The surface this antibody covers is one edge and face of a small β-sandwich, the fibronectin type-III domain of human myosin-binding protein H. Exposed strands offer their backbones for pairing, lysines and an arginine supply positive charge, and leucines, a tryptophan and a valine form greasy patches between them. The binder is an antibody Fv, a heavy-chain and a light-chain variable domain. Every verdict below, like every structure, is a prediction model's reading of the interface and not a laboratory measurement.

Target, the fibronectin type-III domain: PPSSIRLLDVWGCNAALQWTPPQDTGNTELLGYMVQKADKKTGQWFTVLERYHPTTCTISDLIIGNSYSFRVFSENLCGLSTSATVTKELAHIQKA

Starting binder, heavy chain then light chain: VH: QVQLVQSGAEVKKPGASVKVSCKASGYTFTDYAIGWFRQAPGQGLEWIGDILPFFGVTNYNEIFKGKATMTADTSTNTAYMELSSLRSEDTAVYYCSRPGIGGLLAYWGQGTLVTVSS VL: DIQMTQRPDSLSASVGDRVTMSCKSSQSLYQSDVNINFLTWYQQKPGQPPKLLIYWASNRASGVPDRFSGSGSGTDFTFTISSLQPEDIATYYCQNSLIDTWTFGQGTKVEIK

Co-folded model of the target and the binder:
Amino acid sequence: PPSSIRLLDVWGCNAALQWTPPQDTGNTELLGYMVQKADKKTGQWFTVLERYHPTTCTISDLIIGNSYSFRVFSENLCGLSTSATVTKELAHIQKA
Amino acid sequence: QVQLVQSGAEVKKPGASVKVSCKASGYTFTDYAIGWFRQAPGQGLEWIGDILPFFGVTNYNEIFKGKATMTADTSTNTAYMELSSLRSEDTAVYYCSRPGIGGLLAYWGQGTLVTVSS
Amino acid sequence: DIQMTQRPDSLSASVGDRVTMSCKSSQSLYQSDVNINFLTWYQQKPGQPPKLLIYWASNRASGVPDRFSGSGSGTDFTFTISSLQPEDIATYYCQNSLIDTWTFGQGTKVEIK
Repeated sequence: PPSSIRLLDVWGCNAALQWTPPQDTGNTELLGYMVQKADKKTGQWFTVLERYHPTTCTISDLIIGNSYSFRVFSENLCGLSTSATVTKELAHIQKA
Repeated sequence: QVQLVQSGAEVKKPGASVKVSCKASGYTFTDYAIGWFRQAPGQGLEWIGDILPFFGVTNYNEIFKGKATMTADTSTNTAYMELSSLRSEDTAVYYCSRPGIGGLLAYWGQGTLVTVSS
Repeated sequence: DIQMTQRPDSLSASVGDRVTMSCKSSQSLYQSDVNINFLTWYQQKPGQPPKLLIYWASNRASGVPDRFSGSGSGTDFTFTISSLQPEDIATYYCQNSLIDTWTFGQGTKVEIK
């Protein structure tokens, strides 16, 4: 899995994320990342990005009044990592 | 105001266990991880692990796996860190801290001295 | 893991002096996509928990006096106190904020003559 994930900023209905590649992959071919979000109310994970190559993104269209957690899986030739790296705080989407 | 208030000092014998508490207030407890650190006398800080209460997701420093156990009680807004099989080298001040946006450790508990003496 | 090395281990200075210390990481803490160096500086006074002073290498945390500053990029970082005050007696730590293993440097102890 990625060696970190950071929630850099929250504004409006958006959350900015940054993560770092796996540290202990032995330089295997990294095909991309899968990013998922979970609404605090349900706790269920939904995919928002697949085979995403950059290590930063902005997740938009988040719902006002909700709080979200994010996680990132790494993918190589053997598939998705068995575990994901989870944000250490929830993004709070609030009215301006 | 965000506050992290830890349990009081402990004196333990080798082989015993200790459970340090960290009671949080001033924020939504479930939404932020709590990290645990220790500082032996005259030494720097050493990361033990962290827990995100909402999912119960834990991360441990490899050298503390099997020795430290972190839990959180969302009904009392309290995080716990238990060390087992205590040895004299486990004598240290133990801190809880709240990592936040960007990995910042802006909030710290007051520290809990655990003394392990034969 | 990212190793953090600070220099010097300790220093003594007079009130009003400019104090500088360094921190080196075993890997770059710079992330070009967001233009951030993920390096944090803390102050720890005797008997107290660490206090966050500088984040992302050069940004002062809220309420931190402007005599405290940070600079540097990549693997080499510098922390400066422009005019040392008596209340600045402490040990200063740098910390990797890039990777979730939360490694700290060994600290630089600052004393007043």

Residues are numbered sequentially along each chain. In the starting model, the heavy chain's first loop sits along target K40, K88 and L90: D31 forms a salt bridge with K40, and both D31 and A33 make backbone pairings, with L90 and K88 respectively. In the second loop, D50 forms a salt bridge with target K88 while F55 lies against W45 and S69. The light chain works the opposite end, where L98 and D100 hold the strand containing target S3, S4 and R6, and V34 and F38 cover L8 and Q18. This is the first baseline; each design is compared with the baseline of its moment, which changes only when a design is predicted to surpass it.

The first design combines heavy-chain F55D with light-chain D100S and W102P. Swapping in these three mutations is predicted to leave a weaker binder of the target, so the baseline stays. Heavy-chain F55 loses its packing on target W45 and S69, and D55 finds no steady partner. Light-chain S100 keeps the backbone pairing with target S3 but gives up salt bridges to R6 and K88, while P102 no longer covers K88. A small charged side chain is probably a poor replacement for an aromatic ring beside W45, though the three effects cannot be separated.

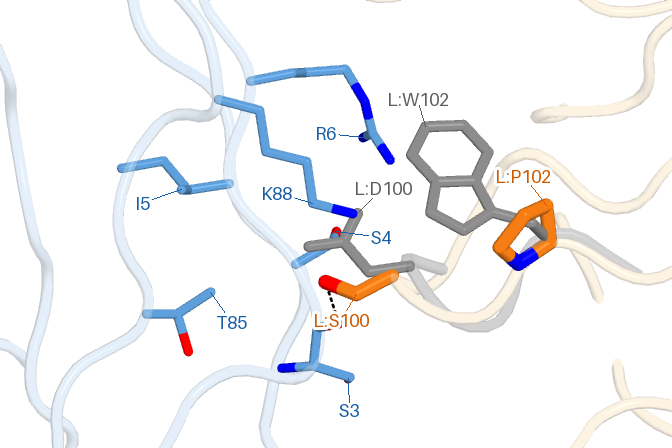
Light-chain D100S and W102P near target S3, R6 and K88, with the old side chains in gray, the new ones in orange and the target's residues in blue. The close-ups each come from a single predicted structure, whose polar contacts are dashed; the text follows the consensus of the predictions, so the two can differ.

Next come heavy-chain G100D and light-chain D100K. Provided both are present, the binder's hold on the target is predicted to loosen severely, and the baseline stays. The model no longer settles on a reliable placement, so there are no new contacts to read. In the baseline, light-chain D100 bridges target R6 and K88; K100 would bring a third positive charge to that spot, and repulsion is a likely contributor. Heavy-chain G100 only grazes target E89, and its share in the result is unknown.

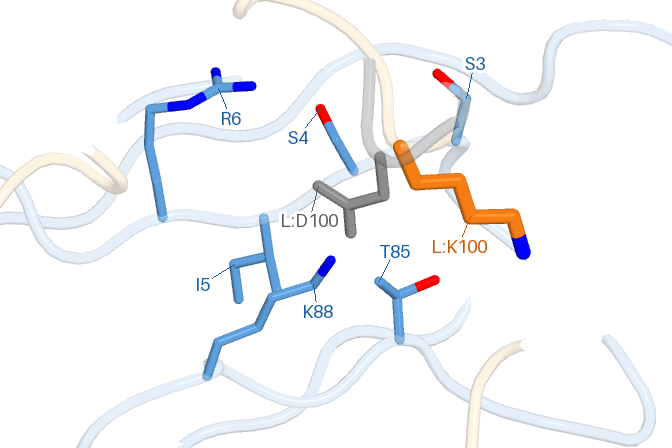
Light-chain D100K beside target S3, S4, R6 and K88.

Binder with heavy-chain D31T and light-chain V34M — predicted to be a far weaker hit than the baseline, which is retained. Again the docked arrangement becomes unreliable. Heavy-chain D31 had joined a salt bridge to target K40 with packing on L90 and H92, and threonine has no charge to offer that lysine. Light-chain V34 had rested on target L8, Q18 and T56; whether the longer methionine also does harm is not resolved.

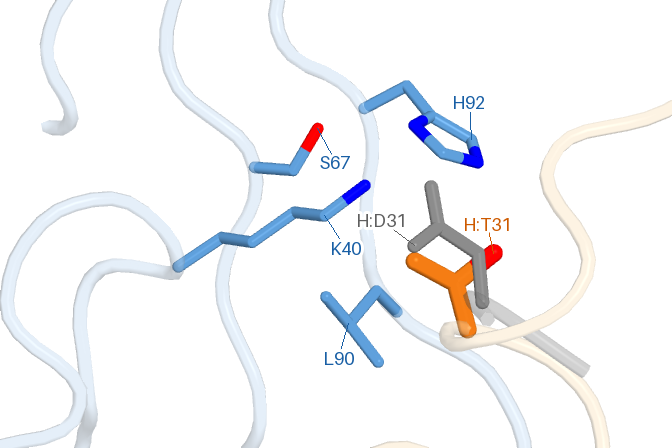
Heavy-chain D31T, laid onto the earlier design's pose, near target K40, L90 and H92.

Heavy-chain D31E and A33V sit together in the first heavy-chain loop. Relative to the baseline, the pair is predicted to make the interaction with the target much weaker, and it is not carried forward. No dependable pose emerges. Glutamate keeps the negative charge that faces target K40, so lost charge cannot be the explanation. Both new side chains are larger, and the added bulk may disturb a stretch whose backbone pairs with target K88 and L90.

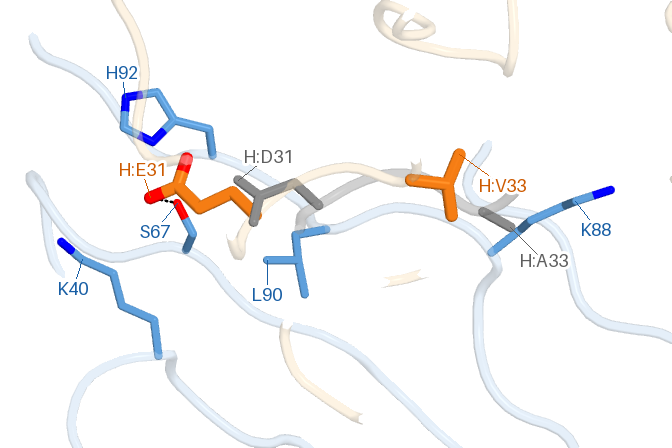
Heavy-chain D31E and A33V near target K40, K88, L90 and H92.

Another design carries heavy-chain F55L and G102S. Swapping in the two mutations is predicted to leave a stronger binder of the target, and both pass into the new baseline. L55 still packs on target W45 but releases S69; S102 gives up G102's backbone pairing with L7 for light touches on R6, L7, L8 and E89. Elsewhere, heavy-chain D31 and Y32 engage target H92, and L52 reaches L90. These gains may outweigh the losses, but the contacts do not say which mutation brings them.

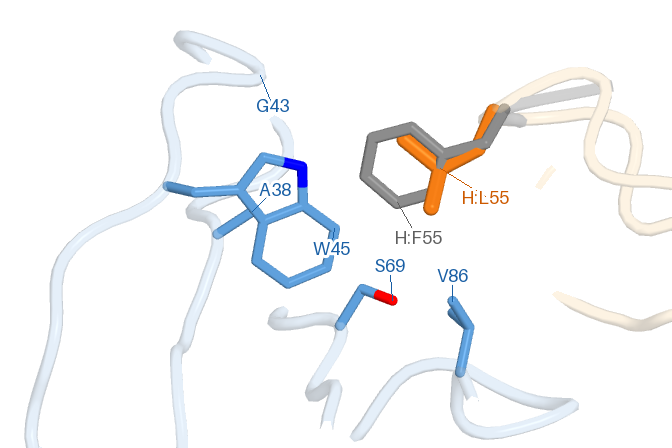
Heavy-chain F55L near target W45, S69 and V86.

Heavy-chain L55F, which restores the original phenylalanine, is paired with light-chain D100Y. Provided both are present, the binder's hold on the target is predicted to loosen, and the baseline stays. F55 recovers its packing on target S69 as well as W45, yet heavy-chain Y32 lets go of H92 and L52 of L90. Light-chain Y100 keeps the pairing with target S3 and both packs on and hydrogen-bonds to K88, without the salt bridge. More contact at the two mutated sites evidently does not guarantee a better prediction.

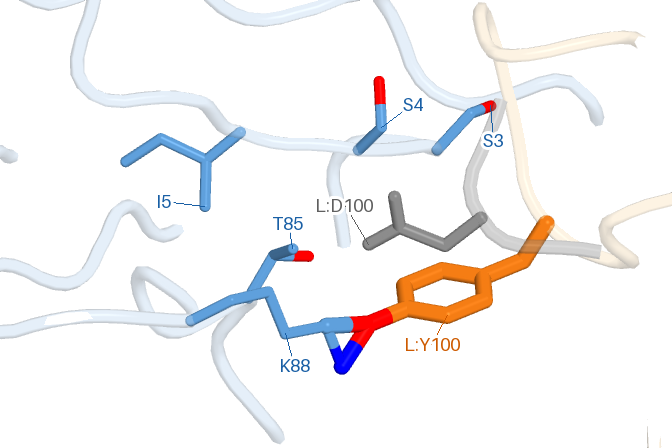
Light-chain D100Y near target S3, S4 and K88.

Binder with heavy-chain L104G and light-chain D100K — predicted to be a far weaker hit than the baseline, which is unchanged. The interface cannot be modelled reliably. Heavy-chain L104 has no steady contact with the target, so any effect there would be indirect. Light-chain K100 again sets a positive charge where D100 had met target K88, and like-charge repulsion is the simplest inference.

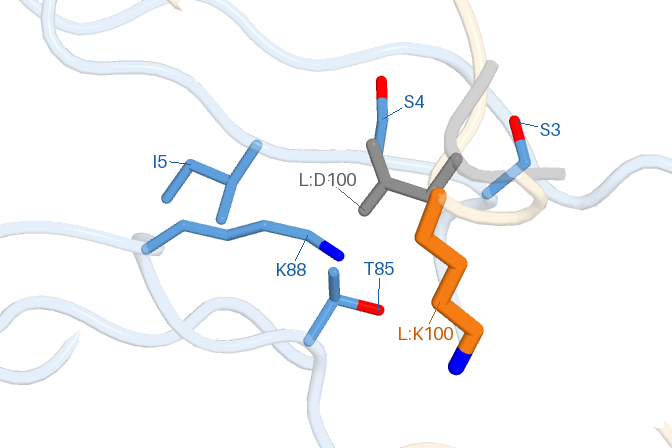
Light-chain D100K near target S3, S4 and K88.

Heavy-chain D31E returns, this time with light-chain D100N. Relative to the baseline, the combination is predicted to make the interaction with the target weaker, so neither is kept. E31 preserves the salt bridge to target K40, the pairing with L90 and the contacts with H92, and adds a hydrogen bond to S67. Light-chain N100 still pairs with target S3 and packs on S4 and K88, but, being neutral, it cannot keep the salt bridge to K88. Heavy-chain Y32 also loses H92, and light-chain I99 loses Q23. The result cannot be pinned on either mutation.

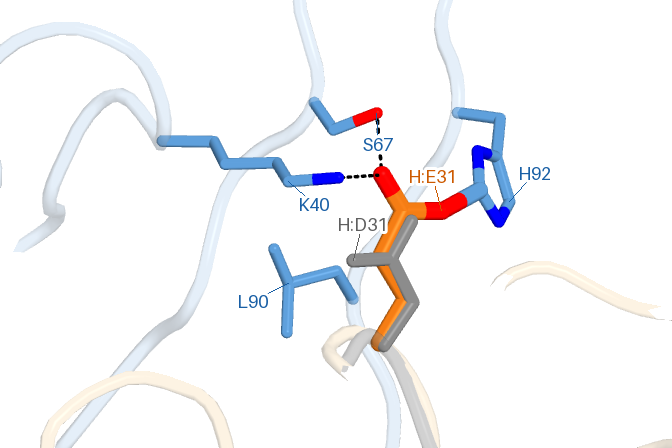
Heavy-chain D31E near target K40, S67, L90 and H92.

The following design joins heavy-chain D50E to light-chain D100S. Swapping in both is predicted to leave a weaker binder of the target, and the baseline remains. E50 retains the packing and salt bridge with target K88. Light-chain S100 is reduced to its backbone pairing with S3, losing all contact with S4 and K88, which the smaller side chain may simply not reach. Heavy-chain D31 and Y32 also lose packing, on target K40 and H92 respectively.

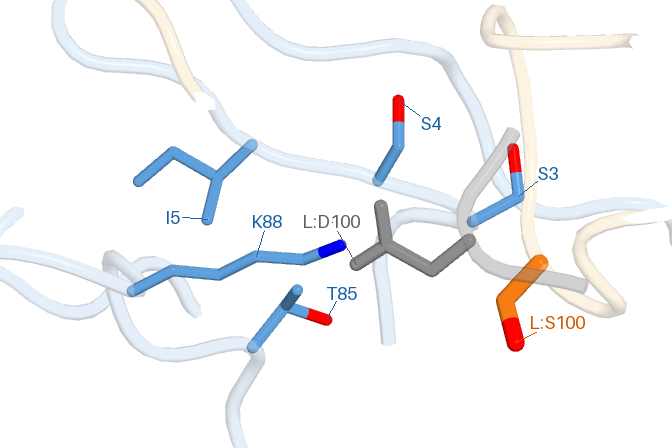
Light-chain D100S near target S3, S4 and K88.

Now heavy-chain L52R is combined with S102H. Provided both are present, the binder's hold on the target is predicted to loosen, and neither is carried forward. R52 gains hydrogen bonds to the backbone of target V86 and T87, but it gives up L52's packing on L90 and lies close to K88, another positive charge. That repulsion may offset the new bonds. H102 makes only light contact with target L7 and L8, and heavy-chain D31 loses packing on K40 and L90.

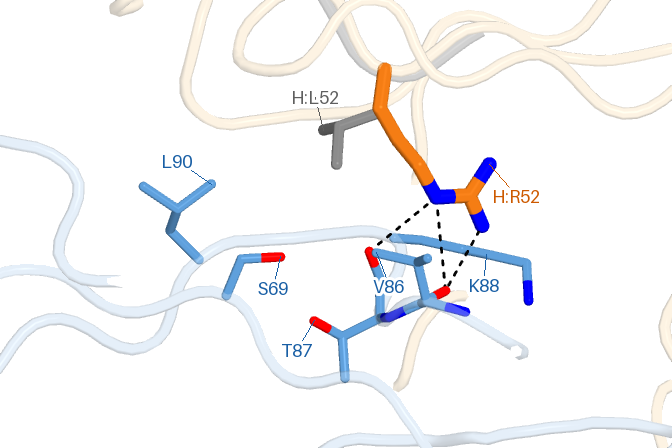
Heavy-chain L52R near target V86, T87, K88 and L90.

Binder with heavy-chain S102Q and light-chain I99Q — predicted to be a comparable hit to the baseline, which is kept. Q102 merely grazes target L7 and L8, much as S102 did. Light-chain Q99 exchanges I99's firm packing on target S3 and Q23 for looser touches, while its neighbor D100 gains a hydrogen bond to the backbone of I5. Small gains and losses may roughly cancel.

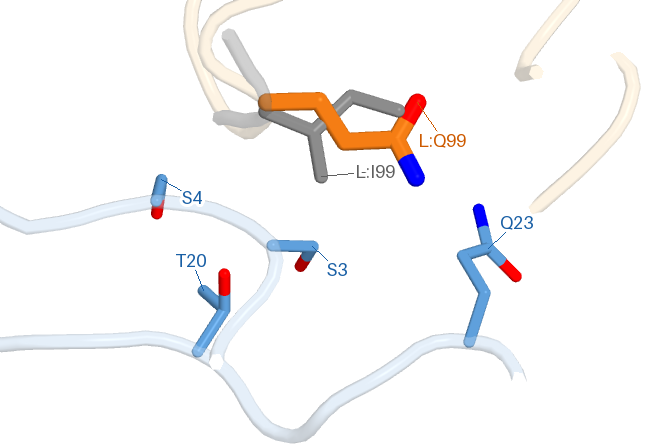
Light-chain I99Q near target S3, S4, T20 and Q23.

Heavy-chain T30V and P99Y affect two different loops. Relative to the baseline, they are predicted to make the interaction with the target stronger, and both are carried forward. V30 surrenders T30's hydrogen bond to target K40 and only brushes K40 and L90. Y99 turns a slight touch on K88 into real packing, as a broad aromatic side chain plausibly can. Heavy-chain F54 also gains A38. The tyrosine offers the clearer explanation, but the mutations are not tested apart.

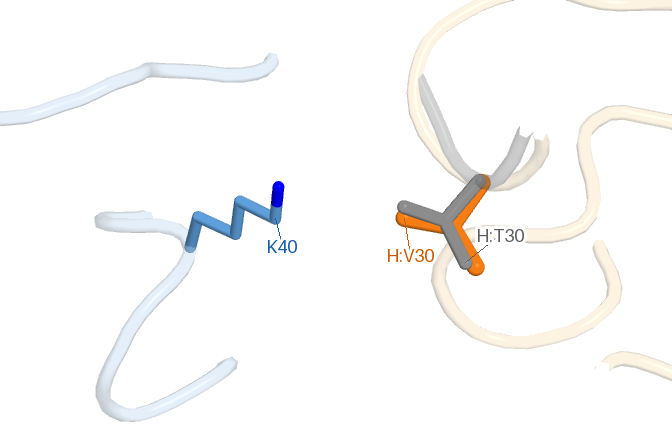
Heavy-chain T30V beside target K40.

Three mutations come together next: heavy-chain Y32F and light-chain Q27L and S97A. Swapping them in is predicted to leave an equally good binder of the target, and the baseline stays. F32 keeps its packing on target E89 but, lacking a hydroxyl, loses the hydrogen bond to H92. L27 drops a faint touch on Q23. A97 still hydrogen-bonds to target R6, since the bond comes from the binder's backbone and not from the side chain that changed.

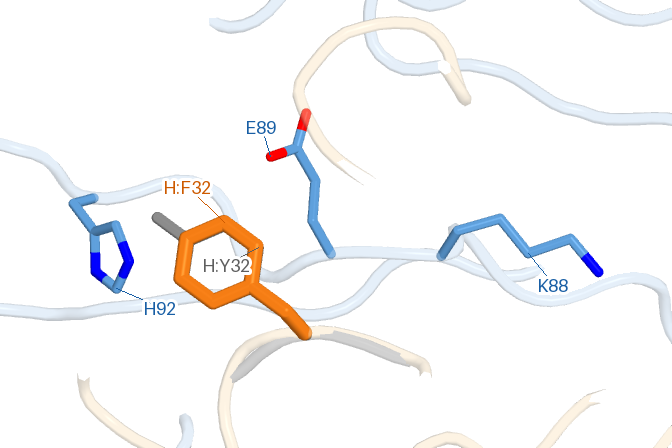
Heavy-chain Y32F near target K88, E89 and H92.

Heavy-chain T28I, D31T and A33D all fall in the first heavy-chain loop. Provided they are present, the binder's hold on the target is predicted to loosen drastically, and none is kept. The modelled placement is no longer trustworthy. T31 removes the charge that pairs with target K40, a likely part of the problem. D33 replaces a small residue whose backbone pairs with K88, and I28 replaces one that only skims K40; their shares are unclear.

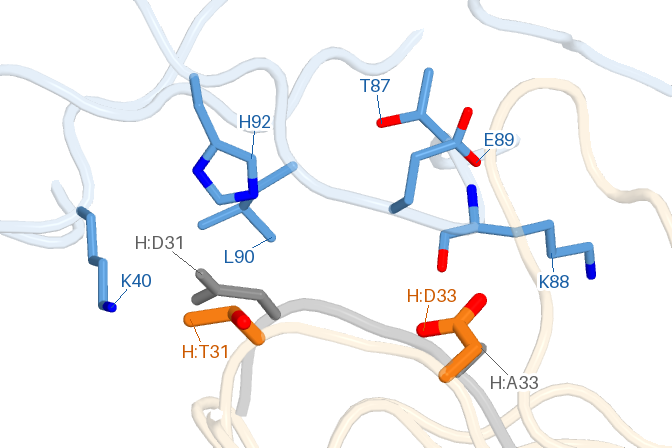
Heavy-chain D31T and A33D, laid onto the earlier design's pose, near target K40, K88, L90 and H92.

Binder with heavy-chain L52V and light-chain I99Y — predicted to be a far weaker hit than the baseline, which stands. V52, shorter than leucine, loses the packing on target L90 and only skims T87 and K88. Light-chain Y99 packs on target S3 and T20 but leaves Q23. Heavy-chain D31 also loses its packing on L90, and F54 its packing on A38. Thinner cover over L90 may contribute, though the size of the drop exceeds what these contacts explain.

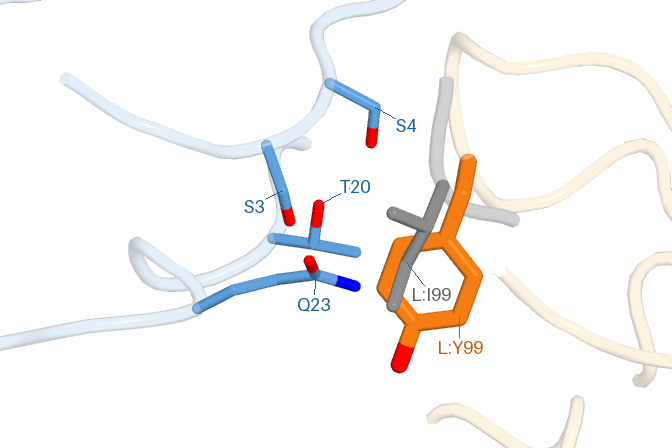
Light-chain I99Y near target S3, S4, T20 and Q23.

Heavy-chain I101H is tested with light-chain D100N. Relative to the baseline, the pair is predicted to make the interaction with the target stronger, and both enter the new baseline. H101 touches target L8 and E89 as lightly as I101 touched L7 and E89. N100 keeps the backbone pairing with S3 and gives up the salt bridge to K88. The contacts do not account for the improvement; they show only that this salt bridge is dispensable in this setting.

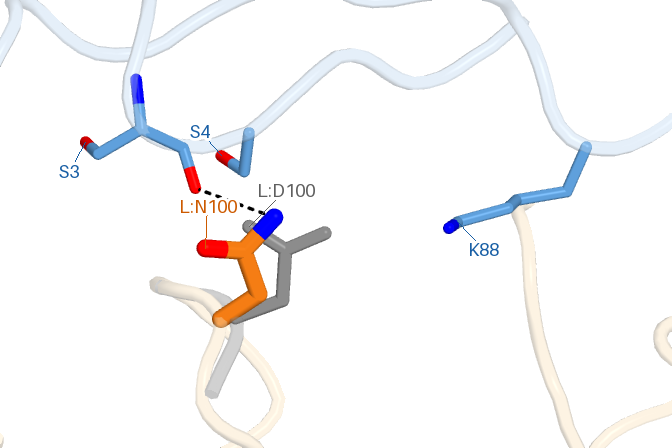
Light-chain D100N near target S3, S4 and K88.

Heavy-chain T28E, V57I and S102M make up another design. Swapping in all three is predicted to leave a stronger binder of the target, and all are carried forward. E28 forms a salt bridge with target K40, where T28 had only a glancing touch. I57 packs on V86 just as V57 did. M102 trades hydrogen bonds with L7, L8 and E89 for packing on R6 and L8. The new opposite charge beside K40 is a reasonable contributor, but the design does not isolate it.

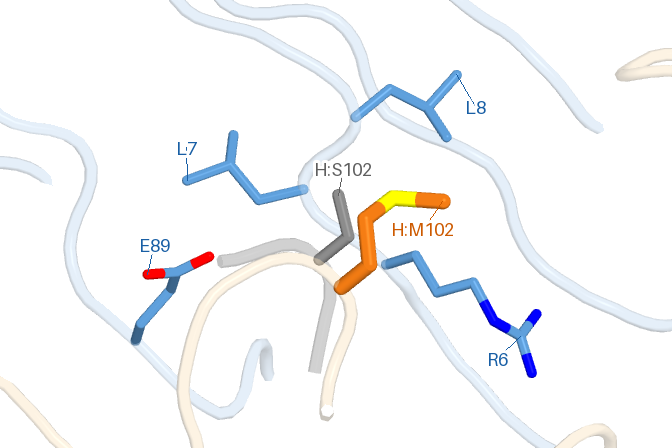
Heavy-chain S102M near target R6, L7, L8 and E89.

The last design pairs heavy-chain D50G with light-chain I99T. Provided both are present, the binder's hold on the target is predicted to loosen greatly, and the baseline is retained. No reliable pose remains. G50 has no side chain to continue D50's salt bridge with target K88, a probable cost. Light-chain T99 is smaller than the isoleucine that packs on S3, T20 and Q23, and may add to it.

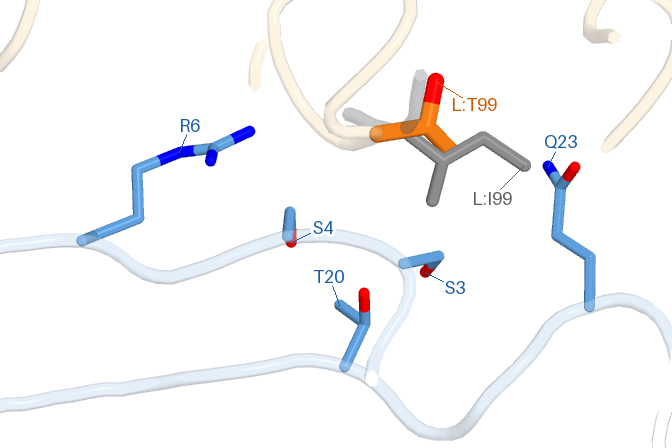
Light-chain I99T near target S3, S4, T20 and Q23.

The overall best is therefore the design that introduced T28E, V57I and S102M. It also carries heavy-chain F55L, T30V, P99Y and I101H and light-chain D100N, and is predicted to bind far more strongly than the starting antibody.

Final binder, heavy chain then light chain: VH: QVQLVQSGAEVKKPGASVKVSCKASGYEFVDYAIGWFRQAPGQGLEWIGDILPFLGITNYNEIFKGKATMTADTSTNTAYMELSSLRSEDTAVYYCSRYGHMGLLAYWGQGTLVTVSS VL: DIQMTQRPDSLSASVGDRVTMSCKSSQSLYQSDVNINFLTWYQQKPGQPPKLLIYWASNRASGVPDRFSGSGSGTDFTFTISSLQPEDIATYYCQNSLINTWTFGQGTKVEIK

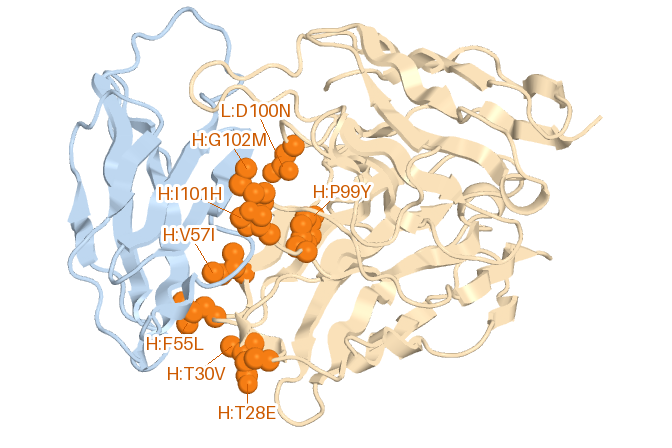
The whole final complex, with the target in pale blue, the binder in pale orange and the side chains that differ from the start as orange spheres.

What the predictions favor for this target is, first, negative charge from the heavy chain facing its lysines. D31 and E28 meet target K40, and D50 meets K88. Aspartate at 31 looks hard to replace: both designs with threonine fall far behind, and both with glutamate also lose ground, though always alongside other mutations. At 50, neither glutamate nor glycine appears in a successful design. A33 is best left small, since valine and aspartate each appear only in designs that fail badly.

Second, the greasy patches favor fitted hydrophobic side chains: heavy-chain L52 against target L90, L55 against W45, I57 against V86, and Y99 across K88. Arginine or valine at 52 and aspartate at 55 accompany weaker predictions. Position 102 tolerates variety, with serine, glutamine and methionine all appearing in designs that match or beat their baselines.

Third, the light chain should keep its backbone pairing with the strand around S3 to R6. Lysine at light-chain 100 is the change to avoid; serine and tyrosine also accompany losses, while asparagine succeeds in one setting and not in another. Isoleucine at 99 is a sound default, with glutamine apparently tolerated. Because nearly every verdict covers several mutations at once, these are preferences to test one at a time, not settled rules.